# Designing a minibinder against Pseudovibrio YdaF

The target is the putative ribosomal N-acetyltransferase YdaF from Pseudovibrio.

Target sequence: MFPQLTTDRLVLREVQHGDLTSLCKHINNYKIAKMLSHVPFPYTREDGEWWVSHSIESPLSTQTAWVLDHLGEFLGVVSVLDTLGEEPFLGYWVAEPHWNQGFASEAVAEAIRYCFEQLQLKRLYSSALSENEASLRVLRKSGFKDYGIGTASPRARQGEELETTKLHLTKQEWEAEFLDIHLPNQ

Starting binder sequence: MTEIEFLKEAITSVGKALLALKILRRFLRENPSEENEELLKKVEEAIKIHKEIDRELFKMYPAEVDKEEQ

Modelled complex:
Amino acid sequence: MFPQLTTDRLVLREVQHGDLTSLCKHINNYKIAKMLSHVPFPYTREDGEWWVSHSIESPLSTQTAWVLDHLGEFLGVVSVLDTLGEEPFLGYWVAEPHWNQGFASEAVAEAIRYCFEQLQLKRLYSSALSENEASLRVLRKSGFKDYGIGTASPRARQGEELETTKLHLTKQEWEAEFLDIHLPNQ
Amino acid sequence: MTEIEFLKEAITSVGKALLALKILRRFLRENPSEENEELLKKVEEAIKIHKEIDRELFKMYPAEVDKEEQ
């Protein structure tokens, strides 16, 4: 059963075929696509059909993708990849009209909580282009710590090789910083 | 010291080297010549080796070493 999650403002729900139009509308945006490794630009309906079907059909351990749903509106995606592997990886994007309203941080925090409490993962990983200050701020605010530098060649940037910042977060670090906030009395 | 600080510095240094090598690889692929093809072979091997080192440094990074073994 898909692990639907709820935050103060969001339902983090399973991807549906009905999301296709909203997905394509929002991710067909160079400001977003240029920051994501695997998103082409321009983003076609065929690209969206593939991704929607892939998300629905994938084993959850390969990809768990949540739509950020605010009062029925599609706001973006948060996902965790490879949760049975050595490098469980969290990624996300938020539609441009909804930036700077705390939705990314809210969604990322809940996905992290699910990974550590329900899945009992020991560590989570993430990365962002080093130039993507907004994404790095969200990840660092959520508890991720820098541990190195990597590279990416985003599909939207036509072979440009770019620096990434590598981040990780252990369950122990997360529990020390965030658990009491979410469980004030037990 | 700070084995953790050393590992972070090593991971960062290897990552920066990979970036430089990948930029050079792109240039050589876009500007073929007999000399550039020979250099490209060396750059491809260097990239492979640096990726292997990066993965090994990743495994050494001890955020929860005790819990990983238990």

Every structure and every change in binding described here comes from computer prediction, and none from laboratory measurement.

## 1. Y61->F

The swap Y61->F ranks lower than the starting design. On helix 2 of the binder, Y61 rests against the target's Y147 and H168. Phenylalanine keeps the ring and drops only the hydroxyl, yet the mutant has no reliably predicted binding mode. The old contacts do not explain why, and the swap is discarded.

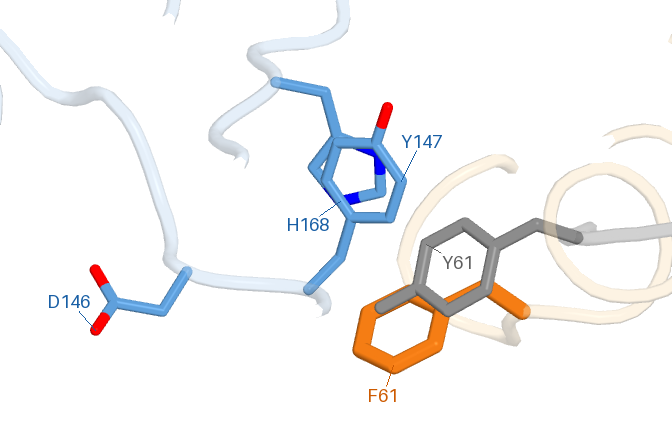
Y61->F beside target D146, Y147 and H168, with the old side chain gray, the new one orange and target residues blue. Here and below, any dashes link polar atoms that lie close in one sampled model; only those that persist from model to model count as bonds in the text.

## 2. Y61->F/E64->Q

Predicted binding is reduced by Y61->F/E64->Q. The second swap neutralizes E64, a helix 2 residue with no lasting target contact. As with F61 alone, the binder cannot be placed with confidence, so Q64 offers no rescue. The starting design stays.

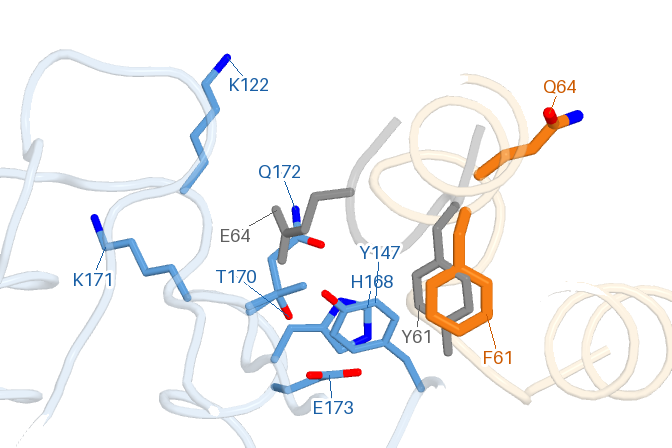
Y61->F/E64->Q with nearby target residues including Y147, H168 and T170.

## 3. G15->E

For G15->E, the predicted effect is negative. G15, on binder helix 1, only grazes the target's strand residues I149 and T151. The mutant's placement is uncertain, but a long, charged side chain may not fit where glycine lets the helix lie close to the strand. Glycine stays.

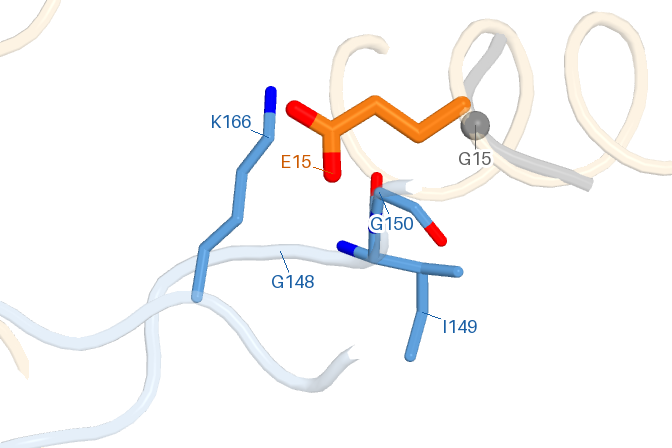
G15->E, overlaid on the earlier design's pose, near target G148, I149, G150 and K166.

## 4. L19->I

L19->I ranks lower and is dropped. The binder's L19, on helix 1, nestles among target T151, E161, L162 and E163, while the isoleucine mutant finds no dependable position. The two side chains are equally large and similarly hydrophobic, but isoleucine branches nearer the backbone, which suggests that shape matters here.

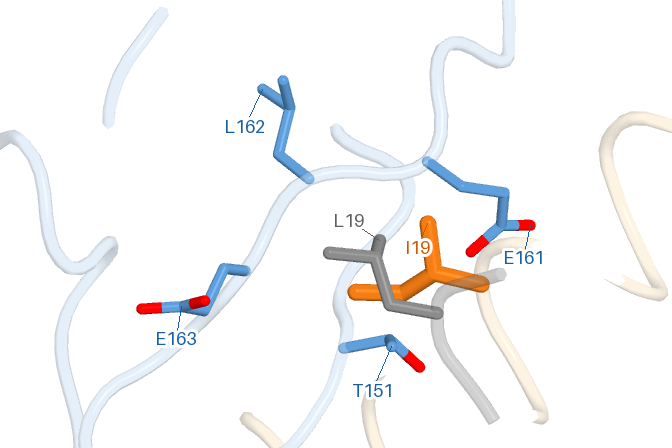
L19->I among target T151, E161, L162 and E163.

## 5. L19->W

With L19->W, predicted binding is reduced, and again no trustworthy complex emerges. The broad indole ring may be too much for the space leucine occupies between target T151 and L162. Neither a reshaped nor an enlarged hydrophobic side chain has helped, so L19 remains.

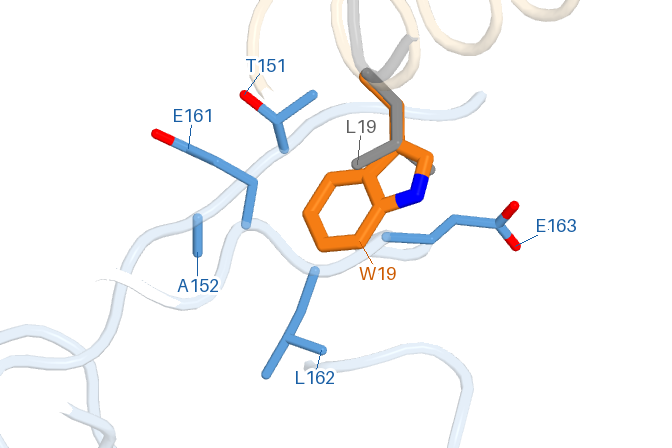
L19->W, overlaid on the earlier design's pose, near target T151, A152, E161, L162 and E163.

## 6. E3->K

E3->K ranks far higher and becomes the best design so far. Position 3, near the start of binder helix 1, has no persistent target contact as either residue. Elsewhere, binder F58 stops leaning on target Y147. These contacts do not account for the gain. Reversing the charge might ease long-range repulsion from the target's acidic residues, but that is conjecture. Later mutants all carry K3.

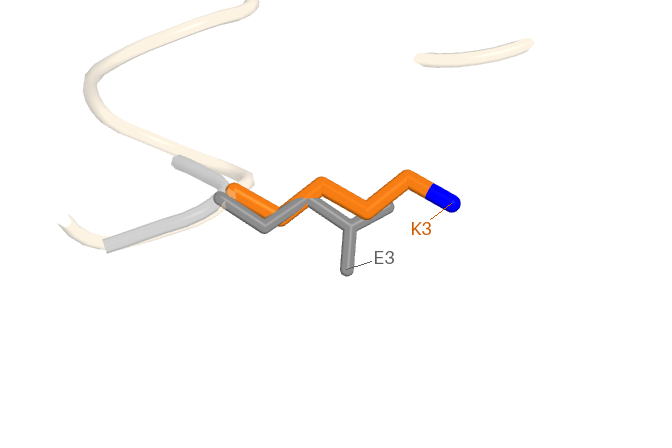
E3->K, with no target residue near enough to be drawn.

## 7. I11->Y

The predicted effect of I11->Y is strongly negative. On binder helix 1, I11 lies against target Y147 and G148. Tyrosine keeps both contacts and reaches target K166, which it touches and hydrogen-bonds to. Binder K8 also gains a hydrogen bond to the backbone of target D146. These additions leave the drop unexplained, and show that more contacts need not mean a better design. I11 is retained.

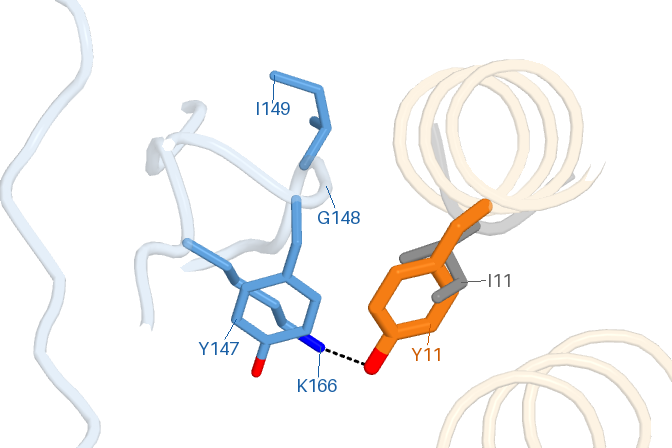
I11->Y beside target Y147, G148, I149 and K166.

## 8. F58->L/E69->S

The double mutant F58->L/E69->S ranks below the best design so far. Both swaps are on binder helix 2. F58 sits against target E87 and Y125, whereas L58 touches Y147 instead. E69 hydrogen-bonds to target T170 and rests on T170 and Q172, close to the like-charged E173. Serine removes that charge pairing but offers only a hydrogen bond to Q172. Either swap could be responsible, and neither is kept.

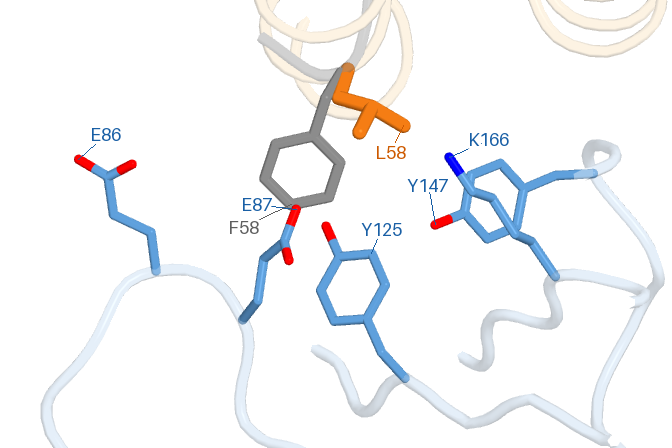
The F58->L swap near target E86, E87, Y125, Y147 and K166.

## 9. E69->R

Predicted binding is greatly reduced by E69->R. A positive charge near target E173 looks attractive, but the arginine forms no salt bridge and merely brushes T170. Glutamate's hydrogen bond to T170 and its contact with Q172 are gone. Those interactions seem to outweigh the nearby negative charge, and E69 stays.

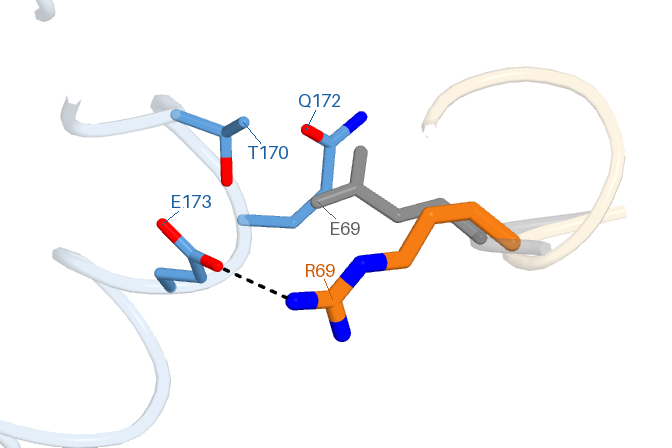
E69->R near target T170, Q172 and E173.

## 10. K8->R

K8->R has a negative predicted effect and is set aside. Lysine at this helix 1 position lies against the ring of target Y147, and so does arginine. With charge and partner unchanged, the contacts give no clear reason. The slimmer lysine may simply fit better.

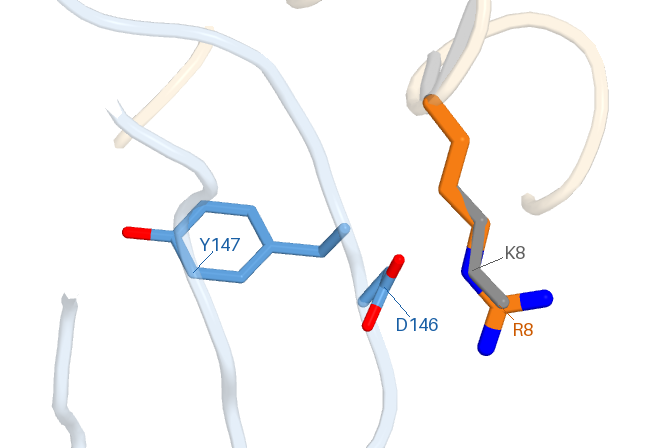
K8->R beside target D146 and Y147.

## 11. R26->S

R26->S ranks far lower. From binder helix 1, R26 reaches a target loop, hydrogen-bonding to the backbone of Q158 and G159 and resting on G159. Arginine's length and multiple hydrogen-bond donors suit an exposed backbone. Serine is probably too short to substitute, and the mutant has no well-defined docking position. R26 is kept.

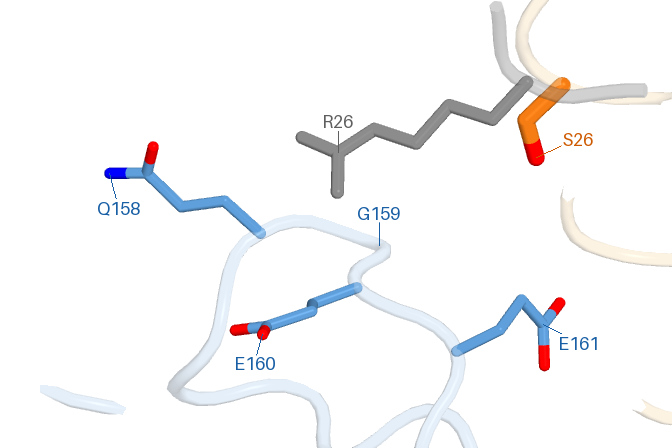
R26->S beside target Q158, G159, E160 and E161.

## 12. Y61->F

Made on the design carrying K3, Y61->F improves predicted binding and gives the best design so far. F61 sits against target Y147 and H168 just as tyrosine did, so the ring appears sufficient, although the contacts do not explain the gain. The same swap ranked lower in mutant 1, when the binder still had E3. A swap's predicted effect can therefore depend on the rest of the sequence.

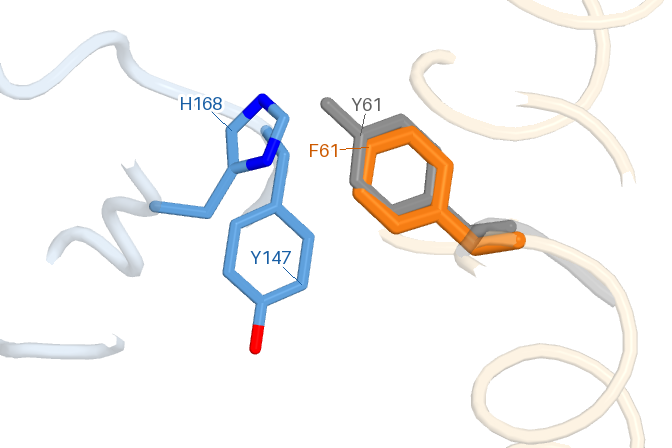
Y61->F beside target Y147 and H168.

## 13. L19->Y/K22->S

For L19->Y/K22->S, the predicted effect is large and negative. One swap puts another bulky ring in leucine's place. The other shortens K22, a turn further along binder helix 1, which hydrogen-bonds to target T151 and lies against T151 and E161. The resulting complex is too uncertain to read. Crowding, lost reach or both could be to blame, and the pair is discarded.

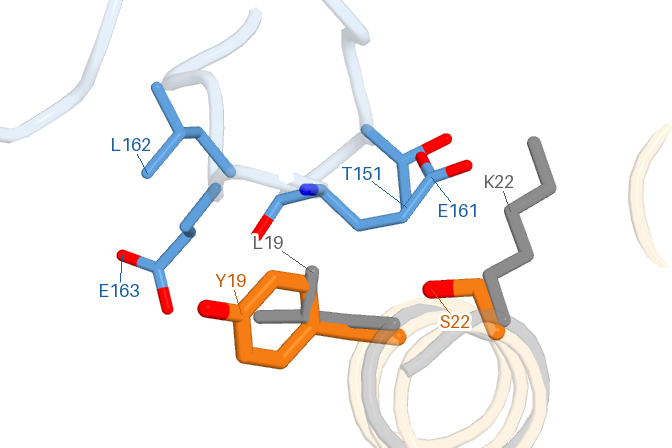
L19->Y/K22->S, overlaid on the earlier design's pose, near target T151, E161, L162 and E163.

## 14. F58->E/P62->V

F58->E/P62->V ranks higher and takes over as the best design so far. On binder helix 2, F58 rested on target E87 and Y125. E58 instead forms a salt bridge with target K166 and both touches and hydrogen-bonds to Y147, although it sits near the like-charged E87. Binder P62 lay against target R123, while V62 only skims R123 and Y125.

The new polar contacts may be what helps, or removing proline may let the helix settle differently. Neither swap is tested alone, so they share the credit and both are carried forward.

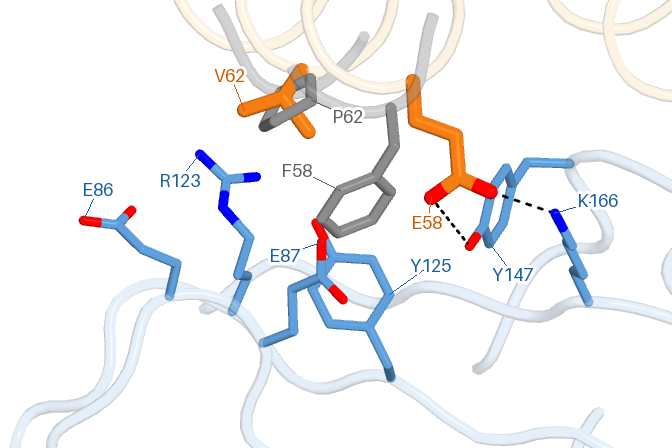
F58->E/P62->V with target E86, E87, R123, Y125, Y147 and K166.

## 15. K8->W

K8->W sharply reduces predicted binding. Tryptophan keeps lysine's contact with target Y147 and extends to D146, but binder E58 loses its hydrogen bond to Y147. The large ring may disturb the arrangement around that tyrosine. Together with K8->R, this suggests that position 8 disfavors a bulkier side chain, and lysine remains.

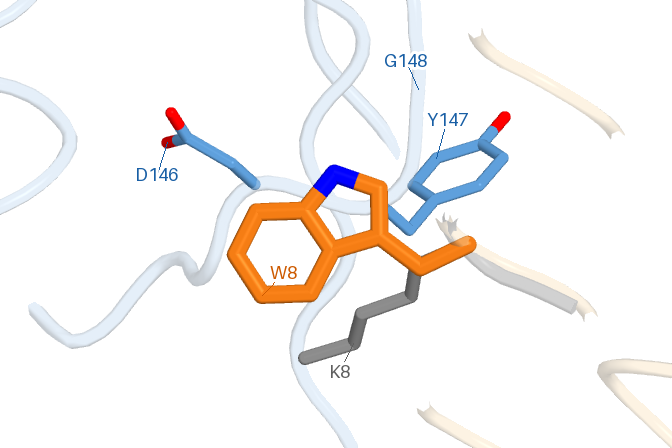
K8->W beside target D146, Y147 and G148.

## 16. D66->E

D66->E ranks lower and is not adopted. Late in binder helix 2, D66 forms salt bridges with both K122 and R123 of the target. Glutamate keeps only the bridge to R123, while binder V62 comes to rest against that arginine. The extra methylene probably moves the carboxylate out of position to serve both partners.

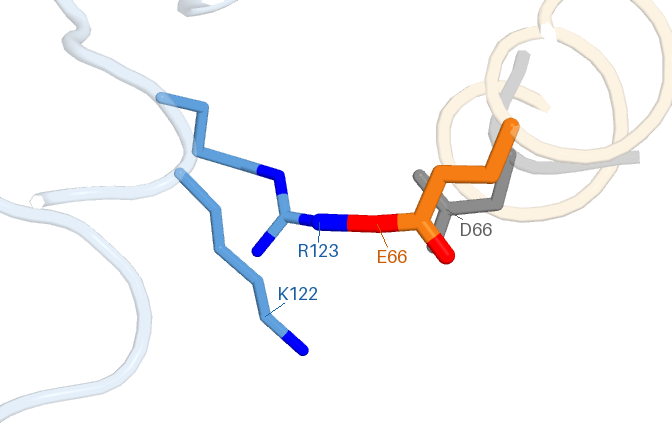
D66->E beside target K122 and R123.

## The resulting design

The best design overall is mutant 14, which carries E3->K/F58->E/Y61->F/P62->V. It ranks far above the starting design, and its interface is predicted with confidence.

Final sequence: MTKIEFLKEAITSVGKALLALKILRRFLRENPSEENEELLKKVEEAIKIHKEIDRELEKMFVAEVDKEEQ

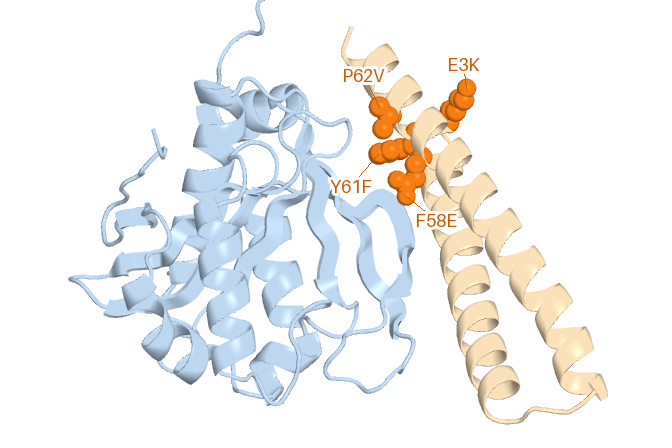
The whole final complex, with the target pale blue, the binder pale orange and the side chains that differ from the start as orange spheres.

## What this target wants from a binder

The predictions favor two helices laid across the target's strands, with target Y147 contacted by binder K8, I11, E58 and F61. On helix 1, they favor lysine at 8, isoleucine at 11, glycine at 15 and leucine at 19. Binder T12 and K16 cover target I149, though neither was varied. Long, basic side chains suit the far end, where binder K22 reaches target T151 and R26 holds the backbone of the Q158–G159 loop.

On helix 2, the favored pattern is an aromatic ring at 61 surrounded by well-placed charges. Binder D54 and E58 pair with target K166, and binder R55 with target E87. The short acid D66 bridges target K122 and R123, while the longer E69 engages target T170 and Q172. E58 is supported only in combination with V62, and F61 only with K3 present. K3 itself brings a large predicted gain without a steady contact.

The predictions argue against bulkier residues at binder positions 8, 11, 15 and 19, and against shortening R26, lengthening D66 or reversing the charge of E69. Even conservative swaps can rank lower, so each needs judging in the sequence that will carry it.